# Edits to a nanobody against a DUF2538 domain-containing protein

The target is a DUF2538 domain-containing protein from Staphylococcaceae.

Target sequence: MRKSYDKVTNIHEMMDNLEELIKNSNQPKIENEYFYLNHEHKELYLSLRSYFSESENNPSVDAACYITAIPEIYEVVNIFDHIFPLDWINHNGKLSDEFKKLRPHMQYIALAAAEASNIKFNTRPALSLGMDYWNIEQLKVFWQYTIIRRKNAM

Starting nanobody, numbered sequentially along the chain: QVQLVETGGGLVQAGGSLRLSCAASGSADDIAFMGWFRQAPGKEREFVATIQAAIDLEYYADSVKGRFTISRDNGKNMVYLQMHSLKPEDTAIYYCAADTGGSYDDPYRFPYWGQGTQVTVSS

Predicted structure:
């Protein structure tokens, strides 16, 4: 059983890890140039990257951190129970209760990212749905996700 | 403009089963959420079950989970509510409702409603 304060405990550790990363950096990082919905999105992304340390060398993990760090998503997810940052979407082969709490446009962003990571459900293609529903900021989020996902193809 | 027509209500003994049907017509392709609300005498209209058309995601009120199943046909124009293990507390007028927006359970967000069908569960 997860204790009621697990998220607070994990976020505190995550913030400590972020402070250490910033203190040890002496070079501009490309992720400082990424598009973010707001400052909180950026802070959460950098923190999740430090928690999922494989993200430095694995674009799939890195890009998944960027999506799950969206504040509206992060608020409903206990990310620290998962090995891959988008695993929270799946519960026993079905869309999870956490996923159901999201508004449709955020559902489609998360689902499109999951599909790109081979986490599939018997649903209409989320990218197709997103193209009809996403506003310009949401399009920028998805575009930034694709850039991160393909960063090593350059 | 969406028009909704319910069928399948009636009188049933406690523990029994009923299946409600709702046919959508008009601009039905724009429907994001479709499903069922109910209103017992003297009570407010309450959420029962809806389905999110784009991804066939099902939502249920806690009071009906495990007993009711919502489904949609392949053509998207029909939504069904299969009710099992009916209780006297399930007695209500059941309304089919549809929304083109982002709500699955808030009756004030649903602009389209059927006329309702009576379900009566006798002890």
């Amino acid at each position: 059983m997860r204790k009621s304060y697990d998220k607070v405990t994990n976020i505190h550790e995550m913030m400590d890890n972020l402070e250490e990363l910033i203190k040890n950096s002496n070079q501009p990082k490309i992720e400082n140039e990424y598009f973010y919905l707001n400052h909180e999105h950026k802070e959460l992304y950098l923190s999740l990257r430090s928690y999922f340390s494989e993200s430095e060398n694995n674009p799939s993990v890195d890009a998944a951190c960027y999506i799950t760090a969206i504040p509206e998503i992060y608020e409903v997810v206990n990310i620290f129970d998962h090995i891959f940052p988008l695993d929270w979407i799946n519960h026993n082969g079905k869309l999870s209760d956490e996923f159901k709490k999201l508004r449709p446009h955020m559902q489609y962003i998360a689902l499109a990212a999951a599909e790109a990571s081979n986490i599939k459900f018997n649903t209409r293609p989320a990218l197709s749905l997103g193209m009809d529903y996403w506003n310009i900021e949401q399009l920028k989020v998805f575009w930034q996700y694709t850039i991160i996902r393909r960063k090593n193809a350059m | 403009q969406v028009q909704l027509v319910e069928t399948g209500g009636g009188l049933v003994q406690a523990g029994g089963s009923l299946r409600l049907s709702c046919a959508a017509s008009g601009s039905a392709d724009d429907i994001a959420f479709m499903g069922w609300f109910r209103q017992a005498p003297g009570k407010e209209r309450e959420f029962v079950a809806t389905i999110q058309a784009a991804i066939d995601l099902e939502y249920y009120a806690d009071s009906v989970k495990g007993r009711f199943t919502i489904s949609r046909d392949n053509g998207k124009n029909m939504v069904y509510l299969q009710m099992h293990s009916l209780k006297p507390e399930d007695t209500a007028i059941y309304y089919c409702a549809a929304d083109t927006g982002g709500s699955y359970d808030d009756p004030y967000r649903f602009p389209y409603w059927g006329q309702g069908t009576q379900v009566t569960v006798s002890s």

Every structure and every binding effect described here is a computed prediction, not a laboratory measurement.

1. The first mutant carries the edit A54I, in CDR2 of the binder. Its predicted affinity is lower than that of the starting design, which remains the incumbent. In the incumbent, the small A54 packs against L129 of the target. With I54 in its place, the model finds no placement of the side chain that it can trust, and the contact with L129 is no longer secure. A likely reason is size: the branched isoleucine is bulkier than alanine and may not fit the space beside L129.

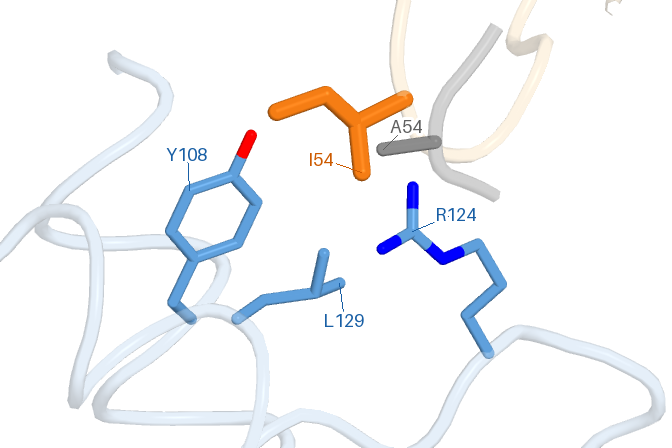
Close-up of A54I, with the old side chain in gray, the new one in orange and target residues Y108, R124 and L129 in blue. These views use one predicted model apiece and draw its polar contacts as dashes; the description keeps to bonds found in a majority of the models.

2. The edit G102Y replaces a glycine in CDR3 with a tyrosine. The mutant ranks level with the incumbent, so the starting design is kept. G102 has no side chain to offer and only grazes P104 of the target. Y102 does more, packing against both R103 and P104, yet the added contact brings no predicted gain. The contacts alone do not say why; perhaps the benefit of the aromatic ring is offset by the cost of holding a large side chain where a glycine was.

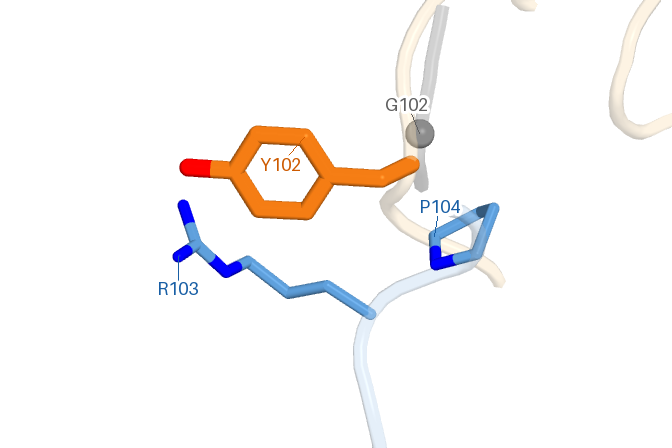
Close-up of G102Y, with target residues R103 and P104.

3. In the next mutant, Y59I changes a tyrosine in CDR2 to an isoleucine. The predicted effect is negative, and the starting design stays in place. Y59 does two jobs in the incumbent: it packs against K100 of the target and hydrogen-bonds to Q107. I59 has no dependable position in the model, so neither contact can be counted on. Isoleucine is greasy but has no polar group on its side chain, which probably explains part of the loss, since it cannot replace the hydrogen bond to Q107.

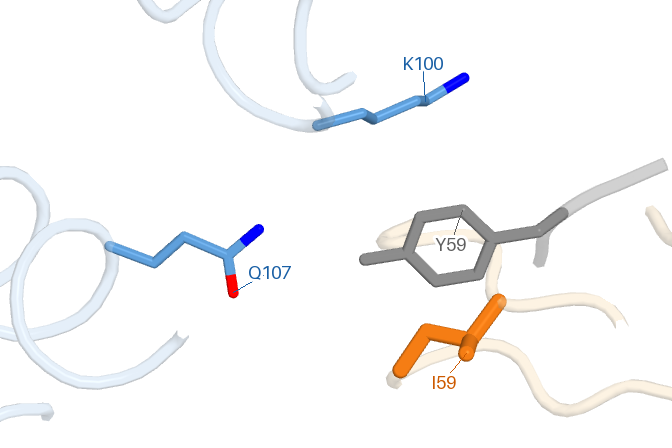
Close-up of Y59I, with target residues K100 and Q107.

4. I55L exchanges one greasy side chain for another of the same size in CDR2. This mutant ranks higher than the starting design and becomes the incumbent. I55 packs against Y108 and T123 of the target; L55 keeps both and also reaches F99 and L111. Elsewhere, A54 now packs against Y108, and the side chain of Y59 gains a hydrogen bond to the backbone of K100. Because size and polarity hardly change, the gain plausibly comes from leucine's different branching, which lets it meet more of this greasy patch.

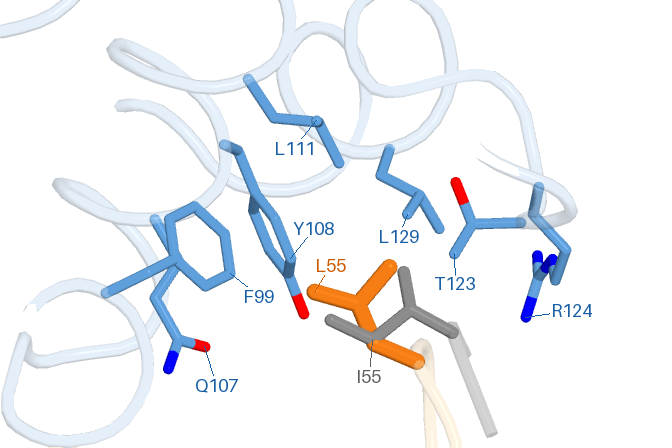
Close-up of I55L, with target residues F99, Q107, Y108, L111, T123, R124 and L129.

5. Q52R, also in CDR2, is tried on the design that now carries L55. Predicted affinity is much lower, and the L55 design is retained. Q52 forms hydrogen bonds to Q107 and Y108 of the target. R52 is given no reliable position, and both bonds are lost from the confident picture. The uncharged glutamine seems well matched to these two polar partners, whereas arginine is longer and brings a positive charge that neither of them can neutralize.

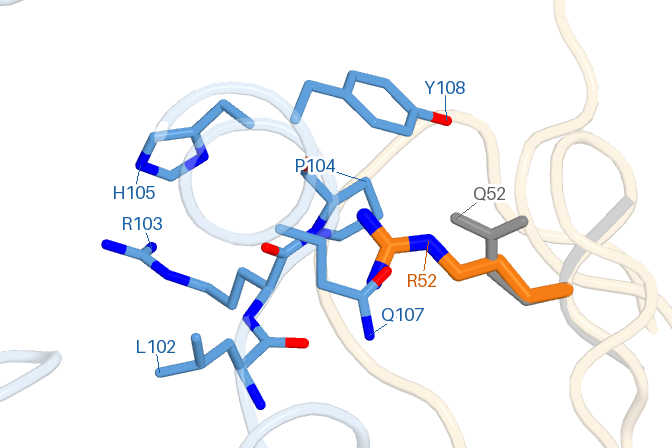
Close-up of Q52R, the variant laid onto the earlier design's pose, with target residues L102, R103, P104, H105, Q107 and Y108.

6. The edit D30K reverses a charge in CDR1, from acidic to basic. The mutant ranks about equal to the incumbent, which is not replaced. Neither D30 nor K30 holds any lasting contact with the target, so the swap has little to act on directly. One change appears at a distance, where L57 no longer packs against L95, but it leaves no visible mark on the ranking. The likeliest reading is that position 30 lies too far from the target for its charge to matter much.

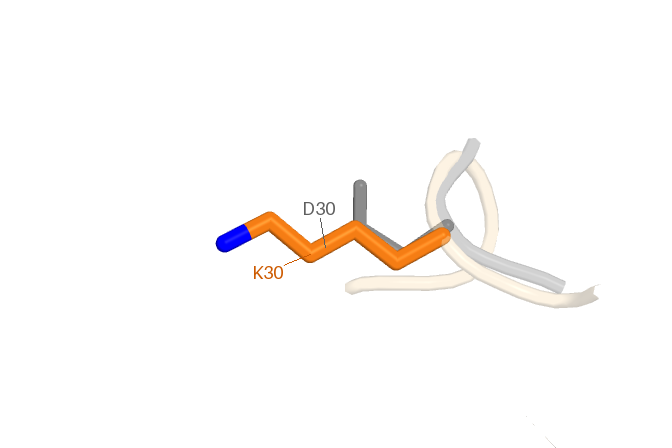
Close-up of D30K, where no target residue is close enough to be drawn.

7. D29G removes the acidic side chain next door, again in CDR1. Predicted affinity is essentially unchanged, and the incumbent stands. D29 has no steady contact with the target, and G29, with no side chain at all, has none either. No other contact shifts. The simplest inference is that a side chain the target does not meet can be removed at little predicted cost.

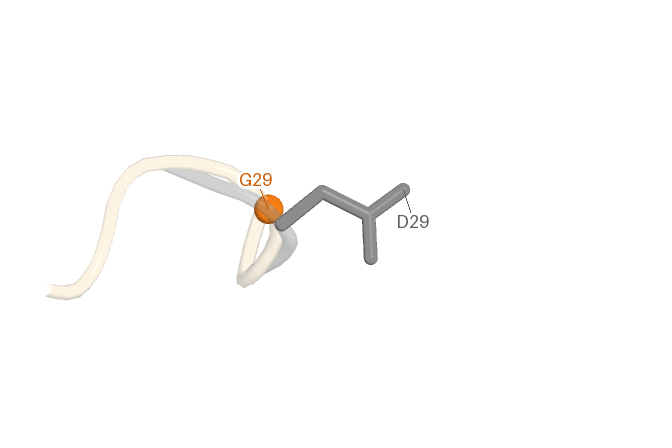
Close-up of D29G, where no target residue is close enough to be drawn.

8. Y59R returns to the CDR2 tyrosine, this time putting an arginine there. The mutant ranks far lower, so Y59 is kept. In the incumbent, Y59 packs against K100, hydrogen-bonds through its side chain to the backbone of K100, and also bonds to Q107. None of this survives with confidence, since R59 has no settled position. Charge offers a reasonable explanation: arginine and K100 are both positive and should repel each other.

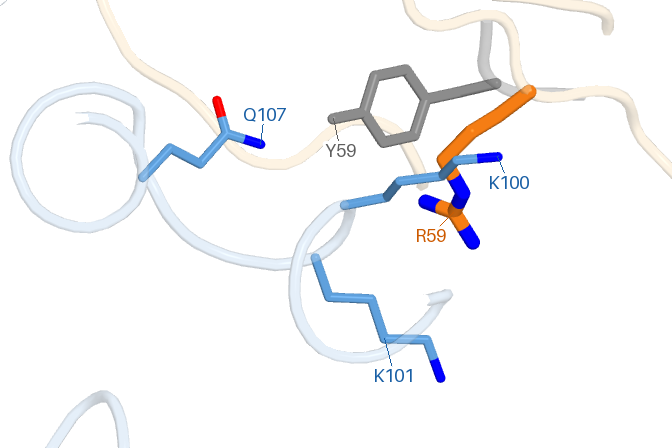
Close-up of Y59R, with target residues K100, K101 and Q107.

9. Two CDR2 edits are made together here, Q52Y and Y59W. The predicted effect is strongly negative, and neither is carried forward. Q52 supplies hydrogen bonds to Q107 and Y108, while Y59 supplies its packing on K100 and its bonds to Q107 and the K100 backbone. The model places neither Y52 nor W59 with confidence, so both sets of contacts are in doubt. The two larger aromatic rings may crowd this part of the interface, but the pair cannot show which edit does more harm.

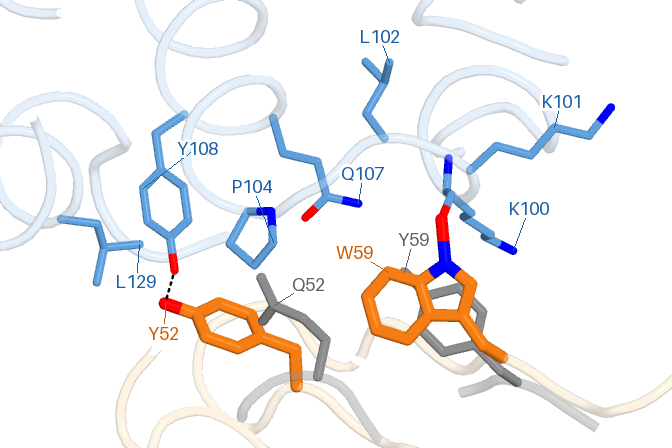
Close-up of Y59W and Q52Y, with target residues K100, K101, L102, P104, Q107, Y108 and L129.

10. S103Y and F110Y are introduced together in CDR3. This mutant has higher predicted affinity and becomes the new incumbent. S103 makes no steady contact, but Y103 hydrogen-bonds to E72 of the target and packs against the target's own R103. Position 110 touches nothing lasting before or after. Around them, A32 begins to pack on P104 and L55 on Q107, while A54 gives up Y108 and L55 gives up L111. Tyrosine's ring and hydroxyl suit the new contacts at E72 and R103, but because the edits arrive as a pair, the gain cannot be assigned to either one.

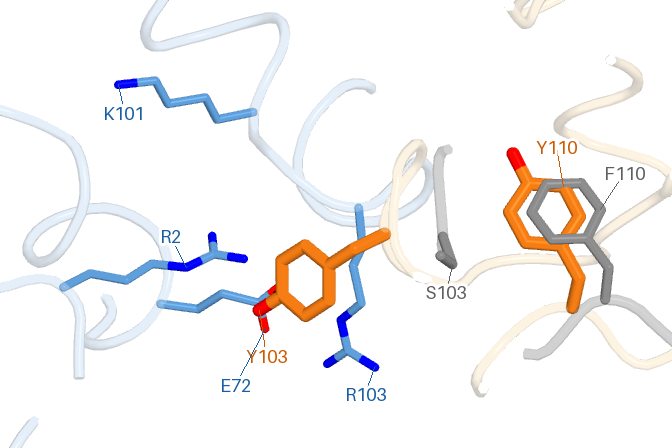
Close-up of S103Y and F110Y, with target residues R2, E72, K101 and R103.

11. G102W places the largest aromatic side chain beside the new Y103 in CDR3. The mutant falls far below the incumbent in the predicted ranking and is dropped. G102 only skims R103 and P104 of the target, whereas W102 packs against both. CDR2 gains contacts too, from A54 to Y108 and from L55 to L111 and L129. In exchange, A32 and F33 lose their packing on P104, and Q52 loses its bond to Y108. It seems that the bulk of tryptophan pushes CDR1 off P104, which would cost more than the new packing returns.

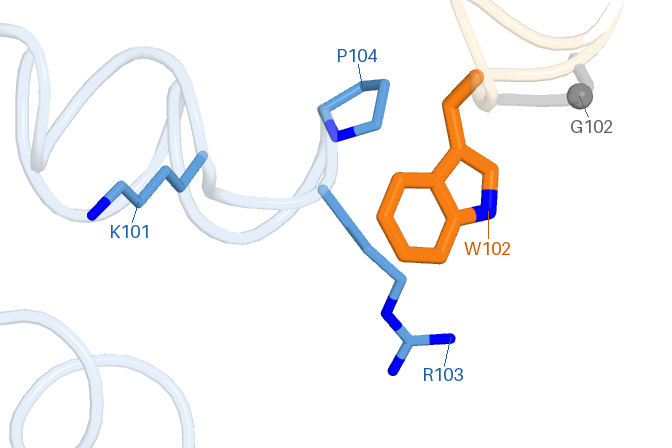
Close-up of G102W, the old binder laid onto the new pose, with target residues K101, R103 and P104.

12. The next mutant combines F33V in CDR1 with Y104N in CDR3. Its predicted affinity is much lower, and both original residues stay. F33 packs its ring against P104 of the target; Y104 has only slight contact with K100 and K101. Neither V33 nor N104 takes a position the model can vouch for. Both edits replace an aromatic ring with something smaller, which probably weakens the packing, though the pair does not reveal how the loss divides.

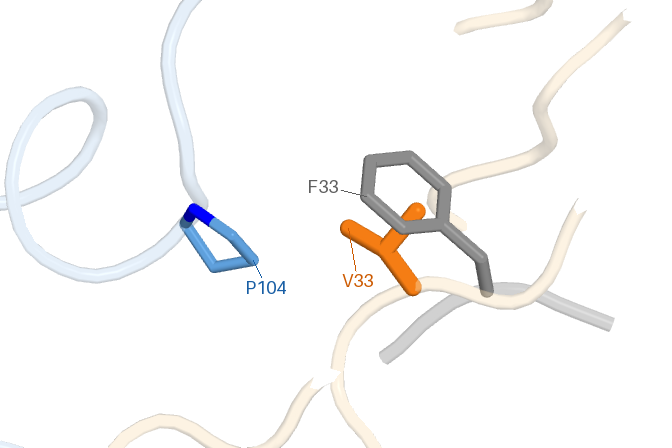
Close-up of F33V, with target residue P104.

13. F33V appears again, now joined by Y103D in CDR3. The mutant ranks lower than the incumbent, which is kept. V33 has only a faint contact with Y108 in place of F33's packing on P104. D103 still packs against R103 of the target but loses the hydrogen bond to E72, as might be expected when one acid faces another. A54 gains packing and a backbone-to-backbone hydrogen bond with R124, and D99 bonds to Y133. Against that, A32 leaves P104, Q52 loses Q107, and the backbone bond from E58 to K100 disappears. The share of each edit remains unknown.

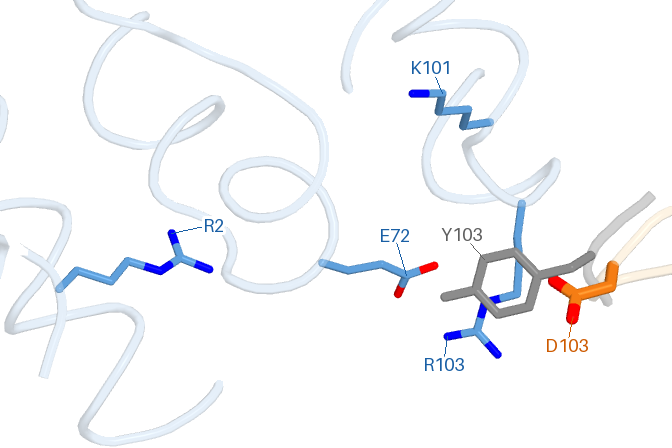
Close-up of Y103D, with target residues R2, E72, K101 and R103.

14. Y59H tests histidine at the CDR2 tyrosine. The predicted effect is strongly negative, and Y59 is retained once more. The contacts at stake are the same: packing on K100, a side-chain bond to the K100 backbone, and a bond to Q107. H59 has no confident placement, so none can be relied on. Histidine is aromatic and polar, as tyrosine is, but its ring is smaller and may not span both K100 and Q107.

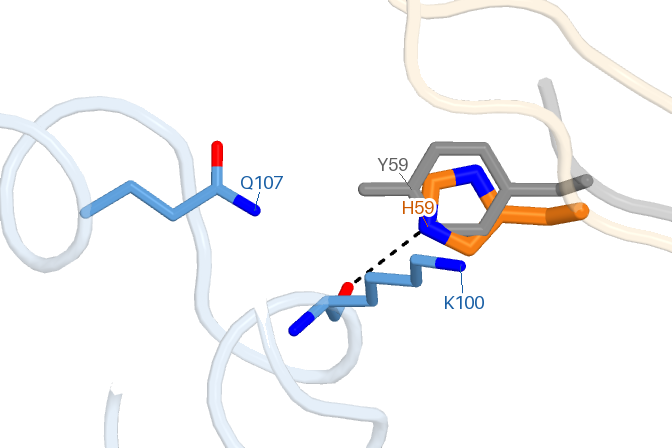
Close-up of Y59H, with target residues K100 and Q107.

15. A32I in CDR1 and A54N in CDR2 are tried as a pair. Predicted affinity drops sharply, and both alanines remain. A32 packs on P104 of the target, but I32 does little more than brush Y108. N54 keeps A54's packing on L129 and adds a hydrogen bond to Y108. Nearby, Q52 loses its bond to Y108, L55 its packing on Q107, and Y59 its bond to the K100 backbone. The larger side chains may disturb a closely fitted surface, though the blame cannot be split between them.

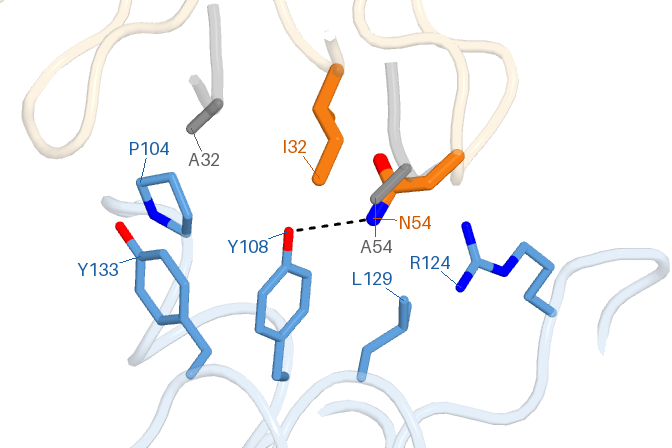
Close-up of A54N and A32I, with target residues P104, Y108, R124, L129 and Y133.

16. G102R brings a long, positively charged side chain to the CDR3 glycine. The mutant ranks far lower, and G102 is kept. G102 makes slight contact with R103 and P104 of the target; R102 packs against the target's R103, but with like charges close together. A54 gains Y108, and L55 gains L111 and L129. Yet A32 loses P104, L55 loses Q107, and Y103 loses its hydrogen bond to E72. Repulsion between the two arginines is a plausible cause.

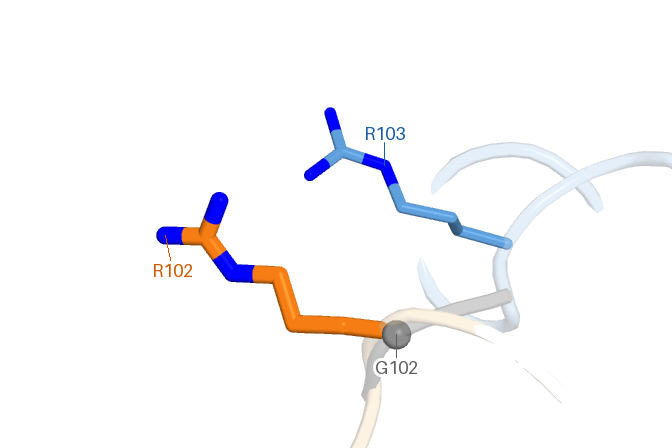
Close-up of G102R, with target residue R103.

17. R109Y replaces an arginine late in CDR3 with a tyrosine. This mutant ranks higher and takes over as the incumbent. Neither R109 nor Y109 has a steady contact with the target, so the improvement cannot be read from the interface at this position. The edit is made alone, which ties the predicted gain to it, but its cause stays open.

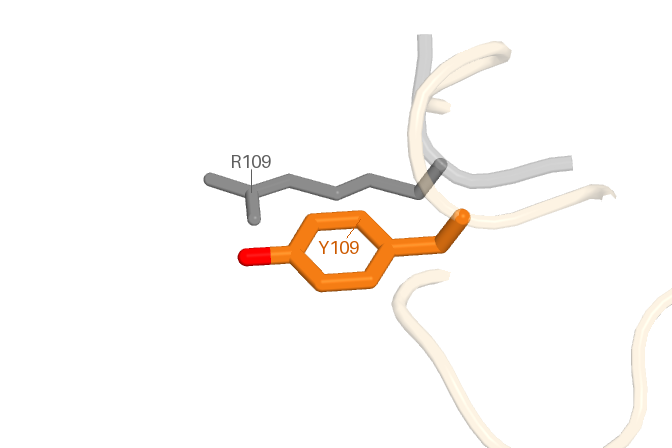
Close-up of R109Y, where no target residue is close enough to be drawn.

18. Y59Q in CDR2 and G102N in CDR3 are made together. Predicted affinity is much lower, and the incumbent is unchanged. Y59 again stands to lose its packing on K100 and its bonds to Q107 and the K100 backbone, while G102 has only light contact with R103 and P104. Neither Q59 nor N102 is placed with confidence. Glutamine is polar but lacks an aromatic ring, which may weaken the hold on K100; the part played by N102 cannot be separated.

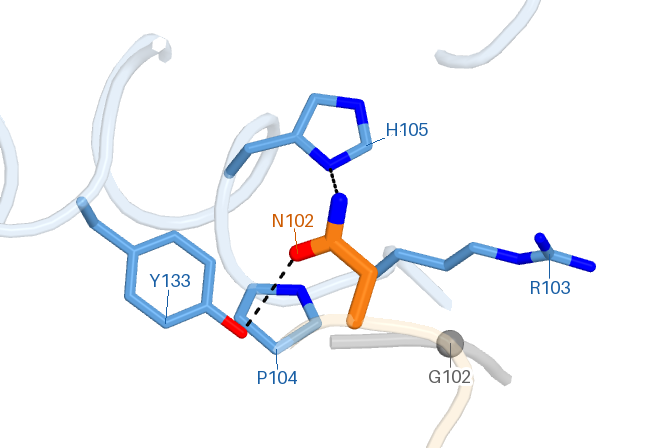
Close-up of G102N, with target residues R103, P104, H105 and Y133.

The best design overall is therefore the R109Y mutant, which carries I55L, S103Y, F110Y and R109Y. It is predicted to bind far better than the starting design, although its modelled interface is only moderately confident.

Final design: QVQLVETGGGLVQAGGSLRLSCAASGSADDIAFMGWFRQAPGKEREFVATIQAALDLEYYADSVKGRFTISRDNGKNMVYLQMHSLKPEDTAIYYCAADTGGYYDDPYYYPYWGQGTQVTVSS

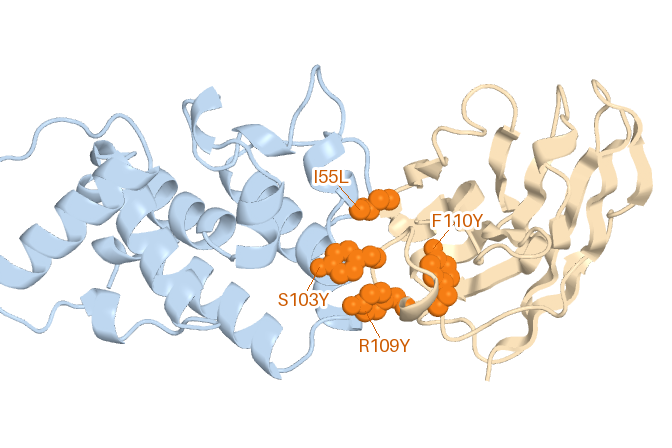
The whole final complex, with the target in pale blue, the binder in pale orange and the side chains that differ from the start as orange spheres.

What this target wants from a binder, as far as the predictions go, is a CDR2 that combines greasy and polar contacts. At position 55 they favor leucine over isoleucine, set against F99, Q107, Y108 and T123 of the target, with L57 alongside on L95, F99 and K100. Position 59 calls for tyrosine, whose ring and hydroxyl together serve K100 and Q107: isoleucine, arginine and histidine each rank lower alone, and tryptophan and glutamine do so in pairs. Position 52 favors glutamine, which bonds to Q107 and Y108. Position 54 seems to need a small side chain, clearly so against isoleucine and less certainly against asparagine.

In CDR1, A32 and F33 pack on P104, and the changes tried there all accompany a lower ranking, though never in isolation. In CDR3, tyrosine at 103 gains E72 and R103 of the target, but its benefit is not separated from that of F110Y. Tyrosine at 109 helps for reasons the contacts do not show. Glycine remains the favored choice at 102: tyrosine there is neutral in the starting design, while tryptophan and arginine are strongly unfavorable once Y103 is present.

The main thing to avoid is added positive charge close to the target's K100 and R103, as Y59R and G102R suggest. Bulk that displaces CDR1 from P104 is the second. Gaining contacts is not enough by itself, since several mutants add some and still rank lower. Positions 29 and 30, away from the interface, appear tolerant of the changes tried.